Mutations in a minibinder designed against dihydrofolate reductase

A tyrosine on a loop of the target, dihydrofolate reductase from Neoptera, lay against several side chains of the 86-residue starting minibinder. All structures and binding outcomes described here were predicted by computation, and none was measured.

Target sequence: MVLKFNVIAAVCEGGGIGANGTLPWKLKNEMAYFTKMTSKLPPGTEGKRNVVIMGRKTWDSIPLKYRPLQNRINVVISSTMESNDNSKDVMVFRSLSSALSALEMPPYSDFCADVWLIGGAALYTESLELPSCHRLYITKILKKFDCDTFFPPIPNRFTTIKVEDVPEEKQTENGIDYEYKVYEAASSP

Starting binder: QEEESFFLQLSIGNHSFVFEVTSNNDLDLYEFEASGSSAIISIAVYDYLNNILEKWIEENKDKPFDEELEKEFQEFIEEIKKELNQ

Folding the sequences together gives this model.
Amino acid sequence: MVLKFNVIAAVCEGGGIGANGTLPWKLKNEMAYFTKMTSKLPPGTEGKRNVVIMGRKTWDSIPLKYRPLQNRINVVISSTMESNDNSKDVMVFRSLSSALSALEMPPYSDFCADVWLIGGAALYTESLELPSCHRLYITKILKKFDCDTFFPPIPNRFTTIKVEDVPEEKQTENGIDYEYKVYEAASSP
Amino acid sequence: QEEESFFLQLSIGNHSFVFEVTSNNDLDLYEFEASGSSAIISIAVYDYLNNILEKWIEENKDKPFDEELEKEFQEFIEEIKKELNQ
């Protein structure tokens, strides 16, 4: 049984997540929300850190002085990237499934808490096909933007739930309305 | 005494941040602008700054929340801006 993980993304009307390698919207509270949610430790995990999983292109896009993303273990999925003997801050795995399998076992399970998949588009598509995908934290931007990169359709097995610490009310910044939504996969008995 | 705050403005490359520091030692992102940047790049810059500023606040939490503290924090901010815009 592989480790369950969460996905987080901000998605505009039509499924867009980016345009020409940039973000069409600038939402300060939504940016802070990303960091807060991916950093927040579950009860009973004192001394651990959450994991953020990303693809090679996403990792390479972050300027060297700003990576790894602070206060979280950064996991990069790449079949070709060299490993620096997987430190406690940055780890490289050949595939999403191999990363998840490793993270549920010692020694990684001793210092890793929750697992968050943060993109890019290829990993979003792969992650939604996995039974171990637990929750989707989707910020729904209630405006259409011209995008060239898209979030995949959400499978029917995911239904909206309410989560403590996730605001339910509509948000507005810079003339853009958005909502925080959380989807959870149906459990198998 | 009413809750007080002061603001820290940082322009780093094509990103601009304004953070609010409150007398309760809370750090909040008050304003954010960016041009030509991806979400992940902006998040990474924000995370880096937030971490540095949170650390400074923790190291100075026992000092009075006054104009001298603000001055010291603004001087620290100027050093960060010089380092990151090199």
């Amino acid at each position: 049984m592989v480790l369950k993980f969460n996905v987080i993304a901000a998605v505009c009307e039509g499924g867009g997540i980016g345009a020409n390698g940039t973000l069409p919207w600038k939402l300060k509270n939504e940016m802070a929300y990303f960091t807060k949610m991916t950093s927040k430790l579950p009860p009973g995990t004192e001394g651990k850190r959450n994991v953020v999983i990303m693809g090679r292109k996403t990792w390479d896009s972050i300027p060297l002085k700003y990576r790894p993303l602070q206060n979280r273990i950064n996991v990069v999925i790449s079949s070709t990237m060299e490993s620096n003997d997987n430190s406690k801050d940055v780890m490289v795995f050949r595939s999403l499934s191999s990363a998840l399998s490793a993270l549920e076992m010692p020694p990684y399970s001793d210092f890793c808490a929750d697992v968050w998949l943060i993109g890019g588009a290829a990993l979003y598509t792969e992650s939604l096909e996995l039974p171990s995908c637990h929750r989707l934290y989707i910020t729904k931007i209630l405006k259409k933007f011209d995008c060239d990169t898209f979030f995949p359709p959400i499978p029917n097995r995911f239904t909206t739930i309410k989560v403590e610490d996730v605001p339910e009310e509509k948000q507005t910044e810079n003339g853009i309305d958005y909502e925080y939504k959380v989807y959870e996969a149906a459990s198998s008995p | 005494q009413e809750e007080e705050s002061f603001f820290l403005q940082l322009s780093i490359g094509n990103h601009s941040f304004v953070f609010e520091v409150t007398s309760n030692n809370d750090l909040d992102l008050y304003e954010f602008e960016a041009s030509g940047s991806s979400a992940i790049i902006s998040i990474a810059v924000y995370d880096y700054l937030n971490n540095i500023l949170e650390k400074w606040i923790e190291e100075n939490k026992d000092k009075p929340f006054d104009e001298e503290l603000e001055k010291e924090f603004q001087e620290f901010i100027e050093e960060i801006k010089k380092e990151l815009n090199q």

That tyrosine, the target's Tyr66, met Ala44, Val45 and Tyr48 of the binder's first helix and Leu84 of its second. The first helix also reached the target's Met31, Phe34 and Thr35, while the binder's third strand ran past the target's Lys26 and Lys28. Each step mutated the best design so far, termed the baseline, and was compared with it.

1. I43T came out behind in the prediction. Ile43, in the binder's first helix, had rested against the target's Met31 and Phe34, whereas threonine reached only Phe34. A shorter side chain bearing a hydroxyl probably covered this nonpolar patch less well. The starting design remained the baseline.

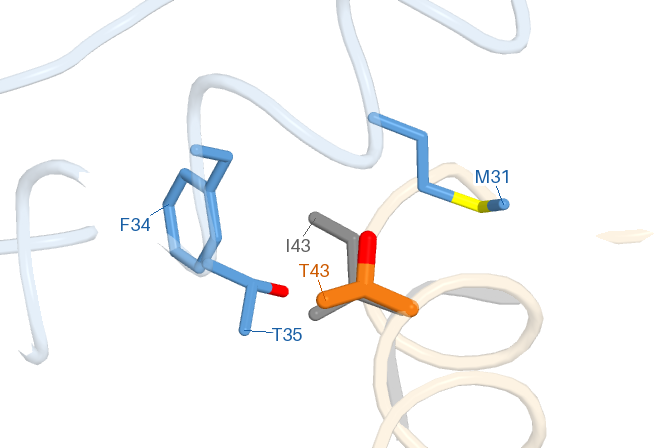
I43T near the target's Met31, Phe34 and Thr35, with the old side chain in gray, the new one in orange and target residues in blue. Throughout, dashed lines are the polar contacts of just the one model drawn; some don't hold up in repeat predictions, and the text doesn't count them.

2. A44L/V45T produced a large predicted loss and was discarded. Both original residues, in the first helix, had touched the target's Tyr66, and the variant could not be placed reliably on the target. Leucine may have crowded the ring, or threonine may have made its surroundings too polar; the two effects were not separated.

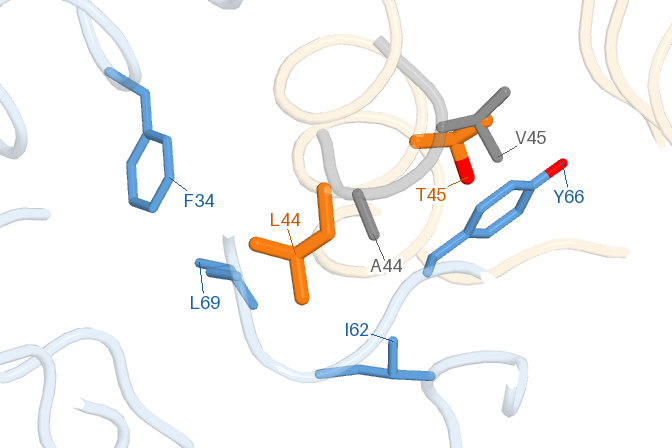
A44L/V45T with the target's Phe34, Ile62, Tyr66 and Leu69.

3. L29I/Y48L severely underperformed in silico. The binder's Leu29, in the third strand, had leaned on the target's Lys28, and its Tyr48 on the target's Tyr66. No dependable complex emerged. Removing an aromatic partner of Tyr66 was a plausible cause, but neither mutation could be blamed individually, and neither was kept.

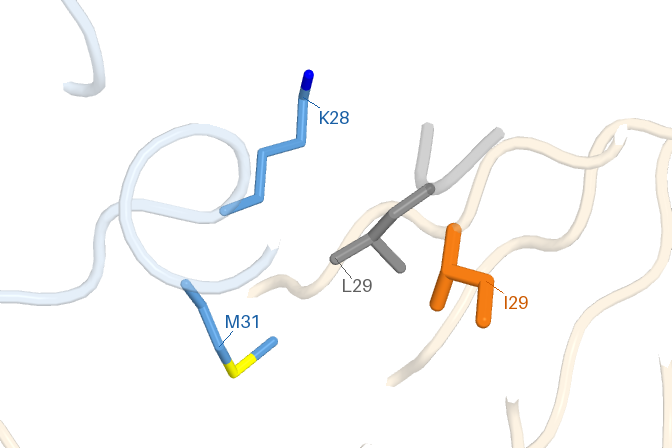
L29I, overlaid on the earlier design's pose, beside the target's Lys28 and Met31.

4. I12V/I43F was predicted to diminish binding and was dropped. Position 12, in the first strand, only grazed the target's Tyr66 with either side chain. Phe43 kept the target's Phe34 and reached Thr35 and Leu69, but gave up Met31.

The binder's Leu29 and Ser38 gained backbone hydrogen bonds to the target's Lys28 and Gly21, respectively. However, its Phe32, Ala44 and Asp47 no longer nestled against the target's Lys28, Tyr66 and Thr35, in that order. The bulky ring may have shifted the binder, although I12V could also have contributed.

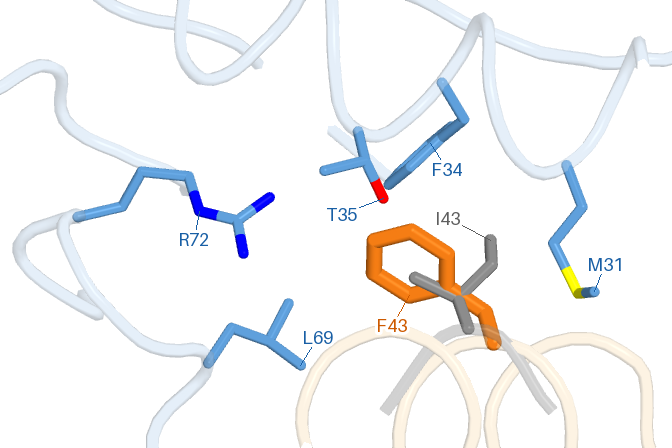
I43F among the target's Met31, Phe34, Thr35, Leu69 and Arg72.

5. V45E was predicted to be highly damaging, and the baseline stood. Valine had offered the target's Tyr66 a compact nonpolar surface, and with glutamate the binding geometry became uncertain. The cost of shielding a charge from water beside the ring was a likely explanation.

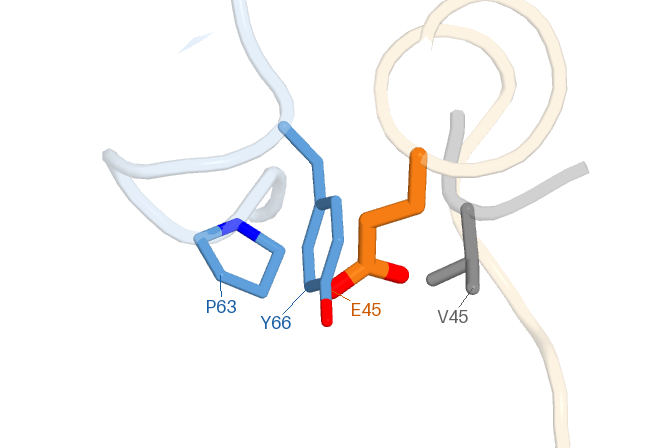
V45E, superimposed on the earlier pose, with the target's Pro63 and Tyr66.

6. Q1S/L29I fell far behind in the prediction and was not retained. The binder's N-terminal Gln1 had no persistent contact, while its Leu29 lay against the target's Lys28. As in step 3, no reliable complex formed. The shared L29I suggested that branching nearer the backbone suited this baseline poorly, though it was not tested alone.

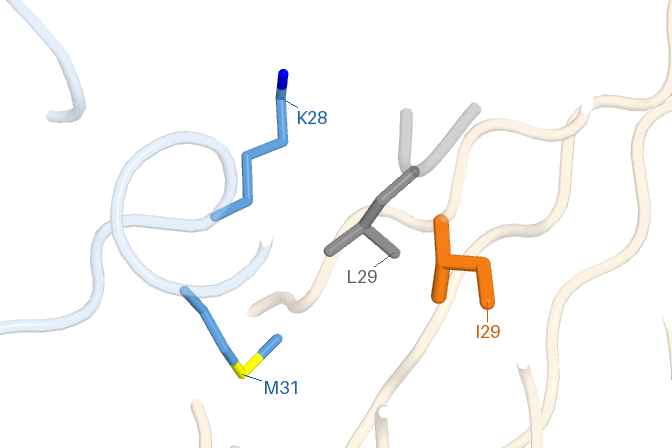
L29I, placed on the earlier pose, next to the target's Lys28 and Met31.

7. I41E gave a predicted gain and became the baseline. Ile41, early in the first helix, had touched the target's Ser61 and Pro63; glutamate kept only Pro63. The binder's Ser38 now hydrogen-bonded to the target's Ser61, its Ile40 reached the target's Phe34, and its Leu29 formed a backbone hydrogen bond to the target's Lys28. Glutamate may have let the helix settle more closely, covering the proline with its methylene groups while leaving its charge in water.

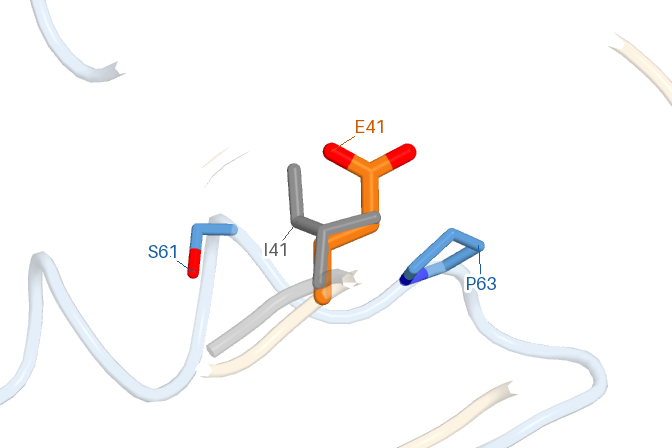
I41E beside the target's Ser61 and Pro63.

8. E33S was predicted to be tolerated, with no clear change, so the baseline was unaltered. Glu33, in the third strand, had only brushed the target's Lys26, and serine made no lasting contact. The opposite charges had apparently contributed little.

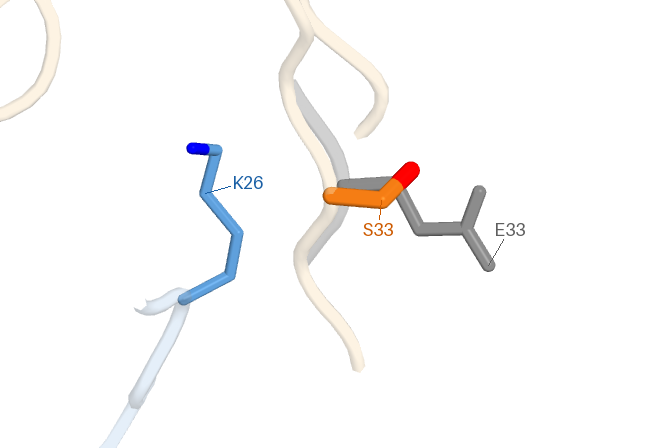
E33S and the target's Lys26.

9. S37E underperformed in silico and was set aside. Ser37, in the loop before the first helix, had formed a main-chain hydrogen bond with the backbone of the target's Leu23. Glutamate merely skimmed the target's Gly21, Thr22, Leu23 and Lys26, and the bond from the binder's Ser38 to the target's Ser61 also disappeared. A larger, charged residue probably kept the backbones from approaching closely.

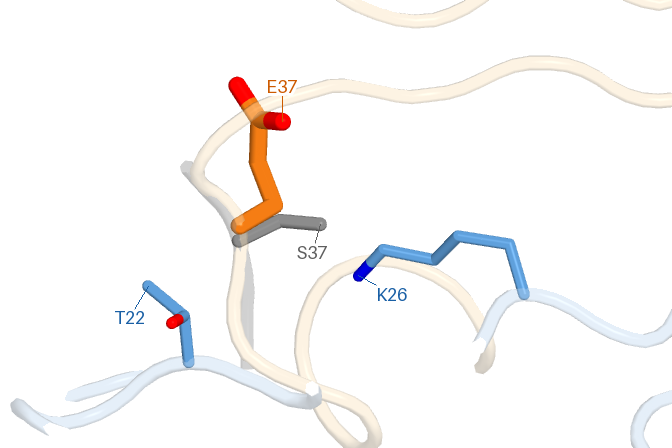
S37E near the target's Thr22 and Lys26.

10. A39V/V45F brought a large predicted loss and was abandoned. The enlarged residues, both in the first helix, kept their partners: Val39 met the target's Leu23, and Phe45 its Tyr66. The binder's Phe32, however, parted from the target's Lys28. Extra bulk at either position may have displaced the binder, but the contacts did not fully explain so large a loss.

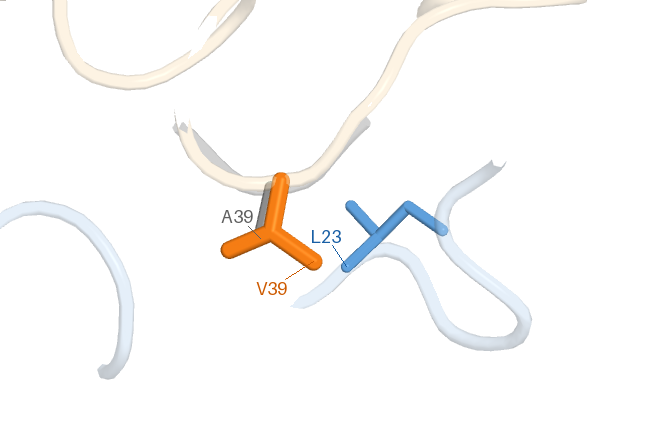
A39V against the target's Leu23.

11. L29I/E54L came out ahead in the prediction, and both mutations joined I41E in the baseline. The binder's Ile29 still lay against the target's Lys28 but lacked the backbone hydrogen bond made by Leu29. Position 54, in the first helix, had no sustained target contact before or after.

The contacts therefore did not explain the gain. Leucine at 54 might have stabilized the binder's fold, but it was not tested alone. The contrast with steps 3 and 6 suggested that the effect of L29I depended on the accompanying sequence.

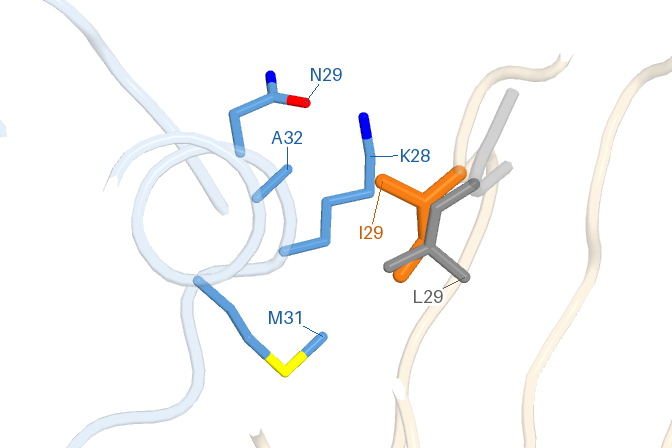
L29I with the target's Lys28, Asn29, Met31 and Ala32.

12. A34S left predicted binding essentially level and was not adopted. The binder's Ala34, in the third strand, had sat against the target's Lys26, which serine touched only lightly. The position seemed able to accept another small side chain, even a polar one.

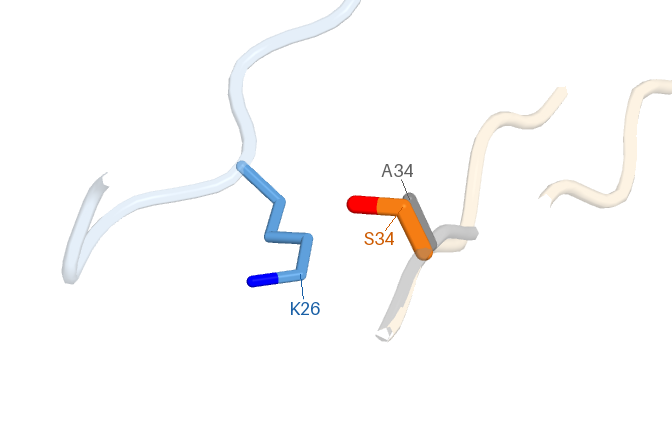
A34S alongside the target's Lys26.

13. A34K was predicted to diminish binding sharply, and alanine stayed. Lysine put a long, positive side chain where alanine had met the target's Lys26, and no convincing complex remained. Since serine was tolerated, crowding or charge repulsion was a likelier cause than polarity alone.

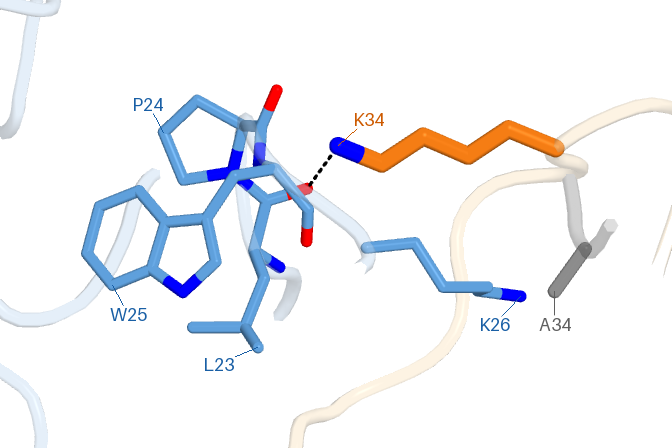
A34K near the target's Leu23, Pro24, Trp25 and Lys26.

14. E41R finished well behind in the prediction and was discarded. Arginine touched the target's Pro63 as glutamate had, and the binder's Leu84 gained contact with the target's Lys65, so the contacts offered no explanation. A positive charge may have been unfavorable on approach to a loop that carried Lys65.

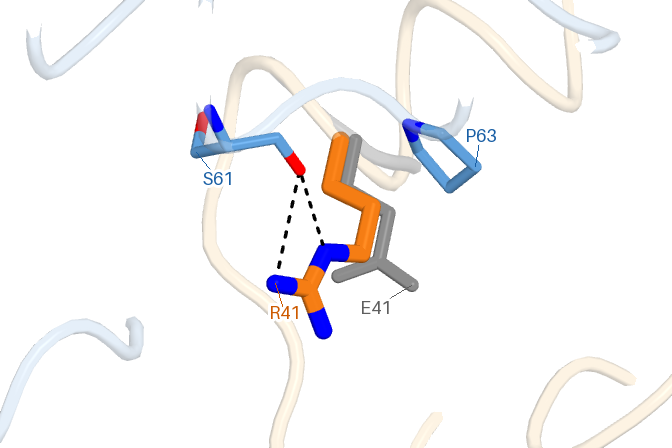
E41R with the target's Ser61 and Pro63.

15. A39F/E41D underperformed by a wide margin in silico and was not carried forward. Phe39 retained the target's Leu23 and extended to its Glu30, Met31 and Phe34, while Asp41 still met its Pro63. As in step 10, enlarging position 39 coincided with the binder's Phe32 leaving the target's Lys28, suggesting that the added bulk pushed the strand away. Aspartate, shorter and less suited to helices than glutamate, may also have contributed.

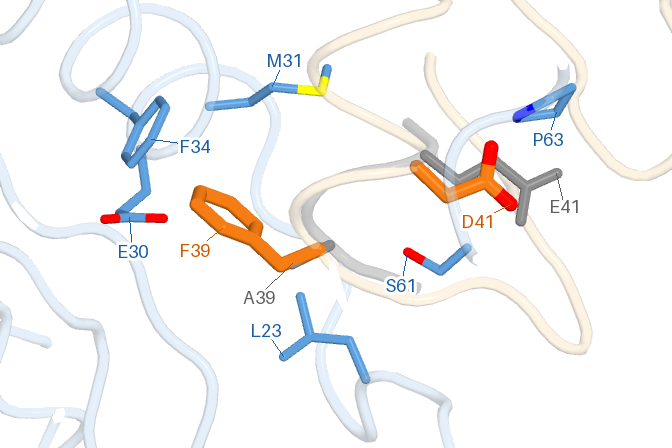
A39F/E41D with the target's Leu23, Glu30, Met31, Phe34, Ser61 and Pro63.

16. Q1S/D28T made no appreciable difference to the prediction, and the baseline was kept. Neither the N-terminal residue nor position 28, in the third strand, engaged the target consistently before or after. This made Q1S a less likely sole cause of the loss in step 6, although the baseline had since changed.

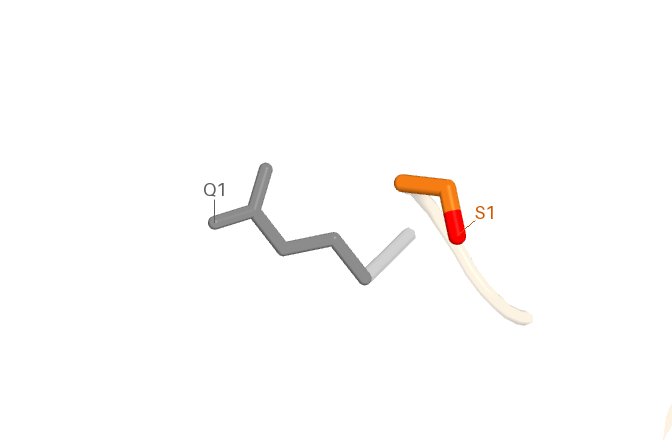
Q1S, with no target residue close enough to be drawn.

17. F32E/Y48M was predicted to be severely damaging and was dropped. The binder's Phe32 had spanned the target's Lys26, Lys28 and Met31, and its Tyr48 had adjoined the target's Tyr66. Without these rings, the binder had no well-defined placement. Lysine stems are nonpolar, so glutamate may have sacrificed more in packing than it offered in charge, but the loss of Tyr48 could equally have been responsible.

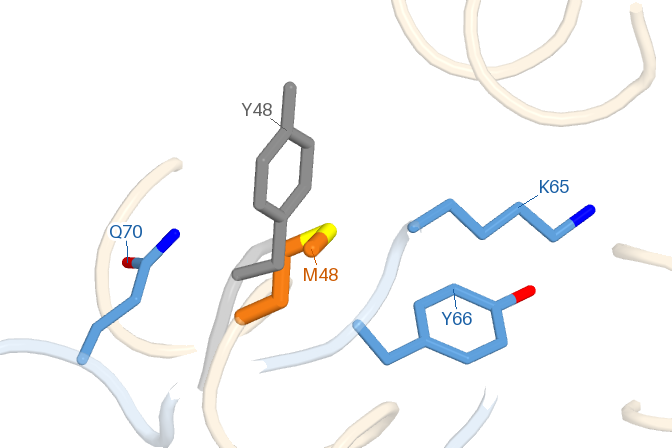
Y48M near the target's Lys65, Tyr66 and Gln70.

18. E31W/I43E led to a large predicted loss, leaving the baseline in place. The binder's Glu31, in the third strand, had made glancing contact with the target's Lys28, and its Ile43 had covered the target's Phe34. The variant's position on the target was unresolved. A charge against that ring was the more evident liability, consistent with step 1, though tryptophan's role was not isolated.

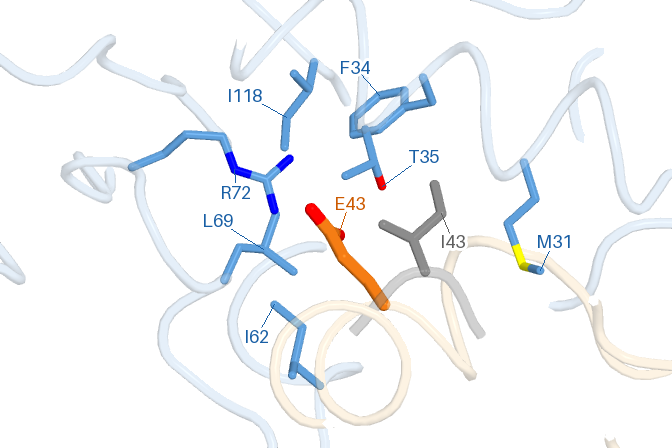
I43E, overlaid on the earlier pose, among the target's Met31, Phe34, Thr35, Ile62, Leu69, Arg72 and Ile118.

The best design overall was that of step 11, carrying L29I/I41E/E54L. It outperformed the starting design in silico, and its interface was predicted with confidence.

Final binder: QEEESFFLQLSIGNHSFVFEVTSNNDLDIYEFEASGSSAIESIAVYDYLNNILLKWIEENKDKPFDEELEKEFQEFIEEIKKELNQ

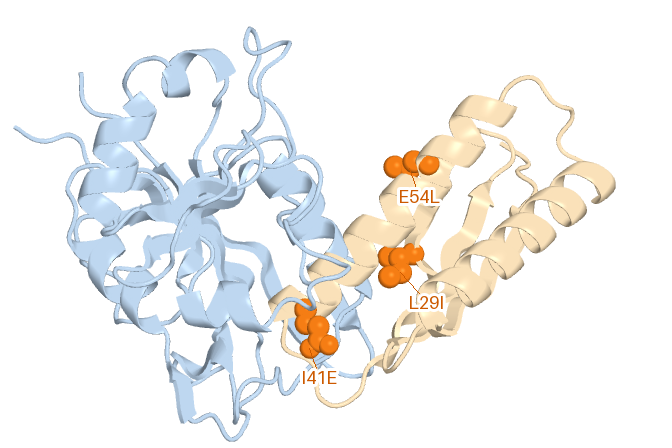
The whole final complex, with the target in pale blue, the binder in pale orange and side chains that differ from the start as orange spheres.

The predictions favored a binder with closely fitted nonpolar side chains: Ile43 against the target's Phe34, Ala44, Val45 and Tyr48 around its Tyr66, Ala39 on its Leu23, and Phe32 across its Lys26, Lys28 and Met31. Of these, only positions 43 and 45 were mutated alone. Small residues were preferred at binder positions 34 and 37, near the target's Lys26 and Leu23, and glutamate did best at 41, beside its Pro63. Ile29 was favored only in the design that also carried Glu41 and Leu54.

Other contacts in the final model involved positions that were never varied. The binder's Ile40 met the target's Phe34, Thr58, Ile62 and Leu69, and its Tyr46 met the target's Met31, Ala32 and Thr35. Its Asp47 formed a salt bridge with the target's Arg72 and a hydrogen bond with Thr35, while its Ser38 hydrogen-bonded to the target's Ser61, and its Asn51 to the target's Gln70 and Asn71.

The predictions disfavored a long positive side chain at binder position 34 or 41, glutamate at 37 or 45, and a polar residue at 43. On the weaker evidence of paired mutations, they also favored keeping the rings at 32 and 48 and avoiding extra bulk at 39, 43, 44 and 45, even where it reached more of the target.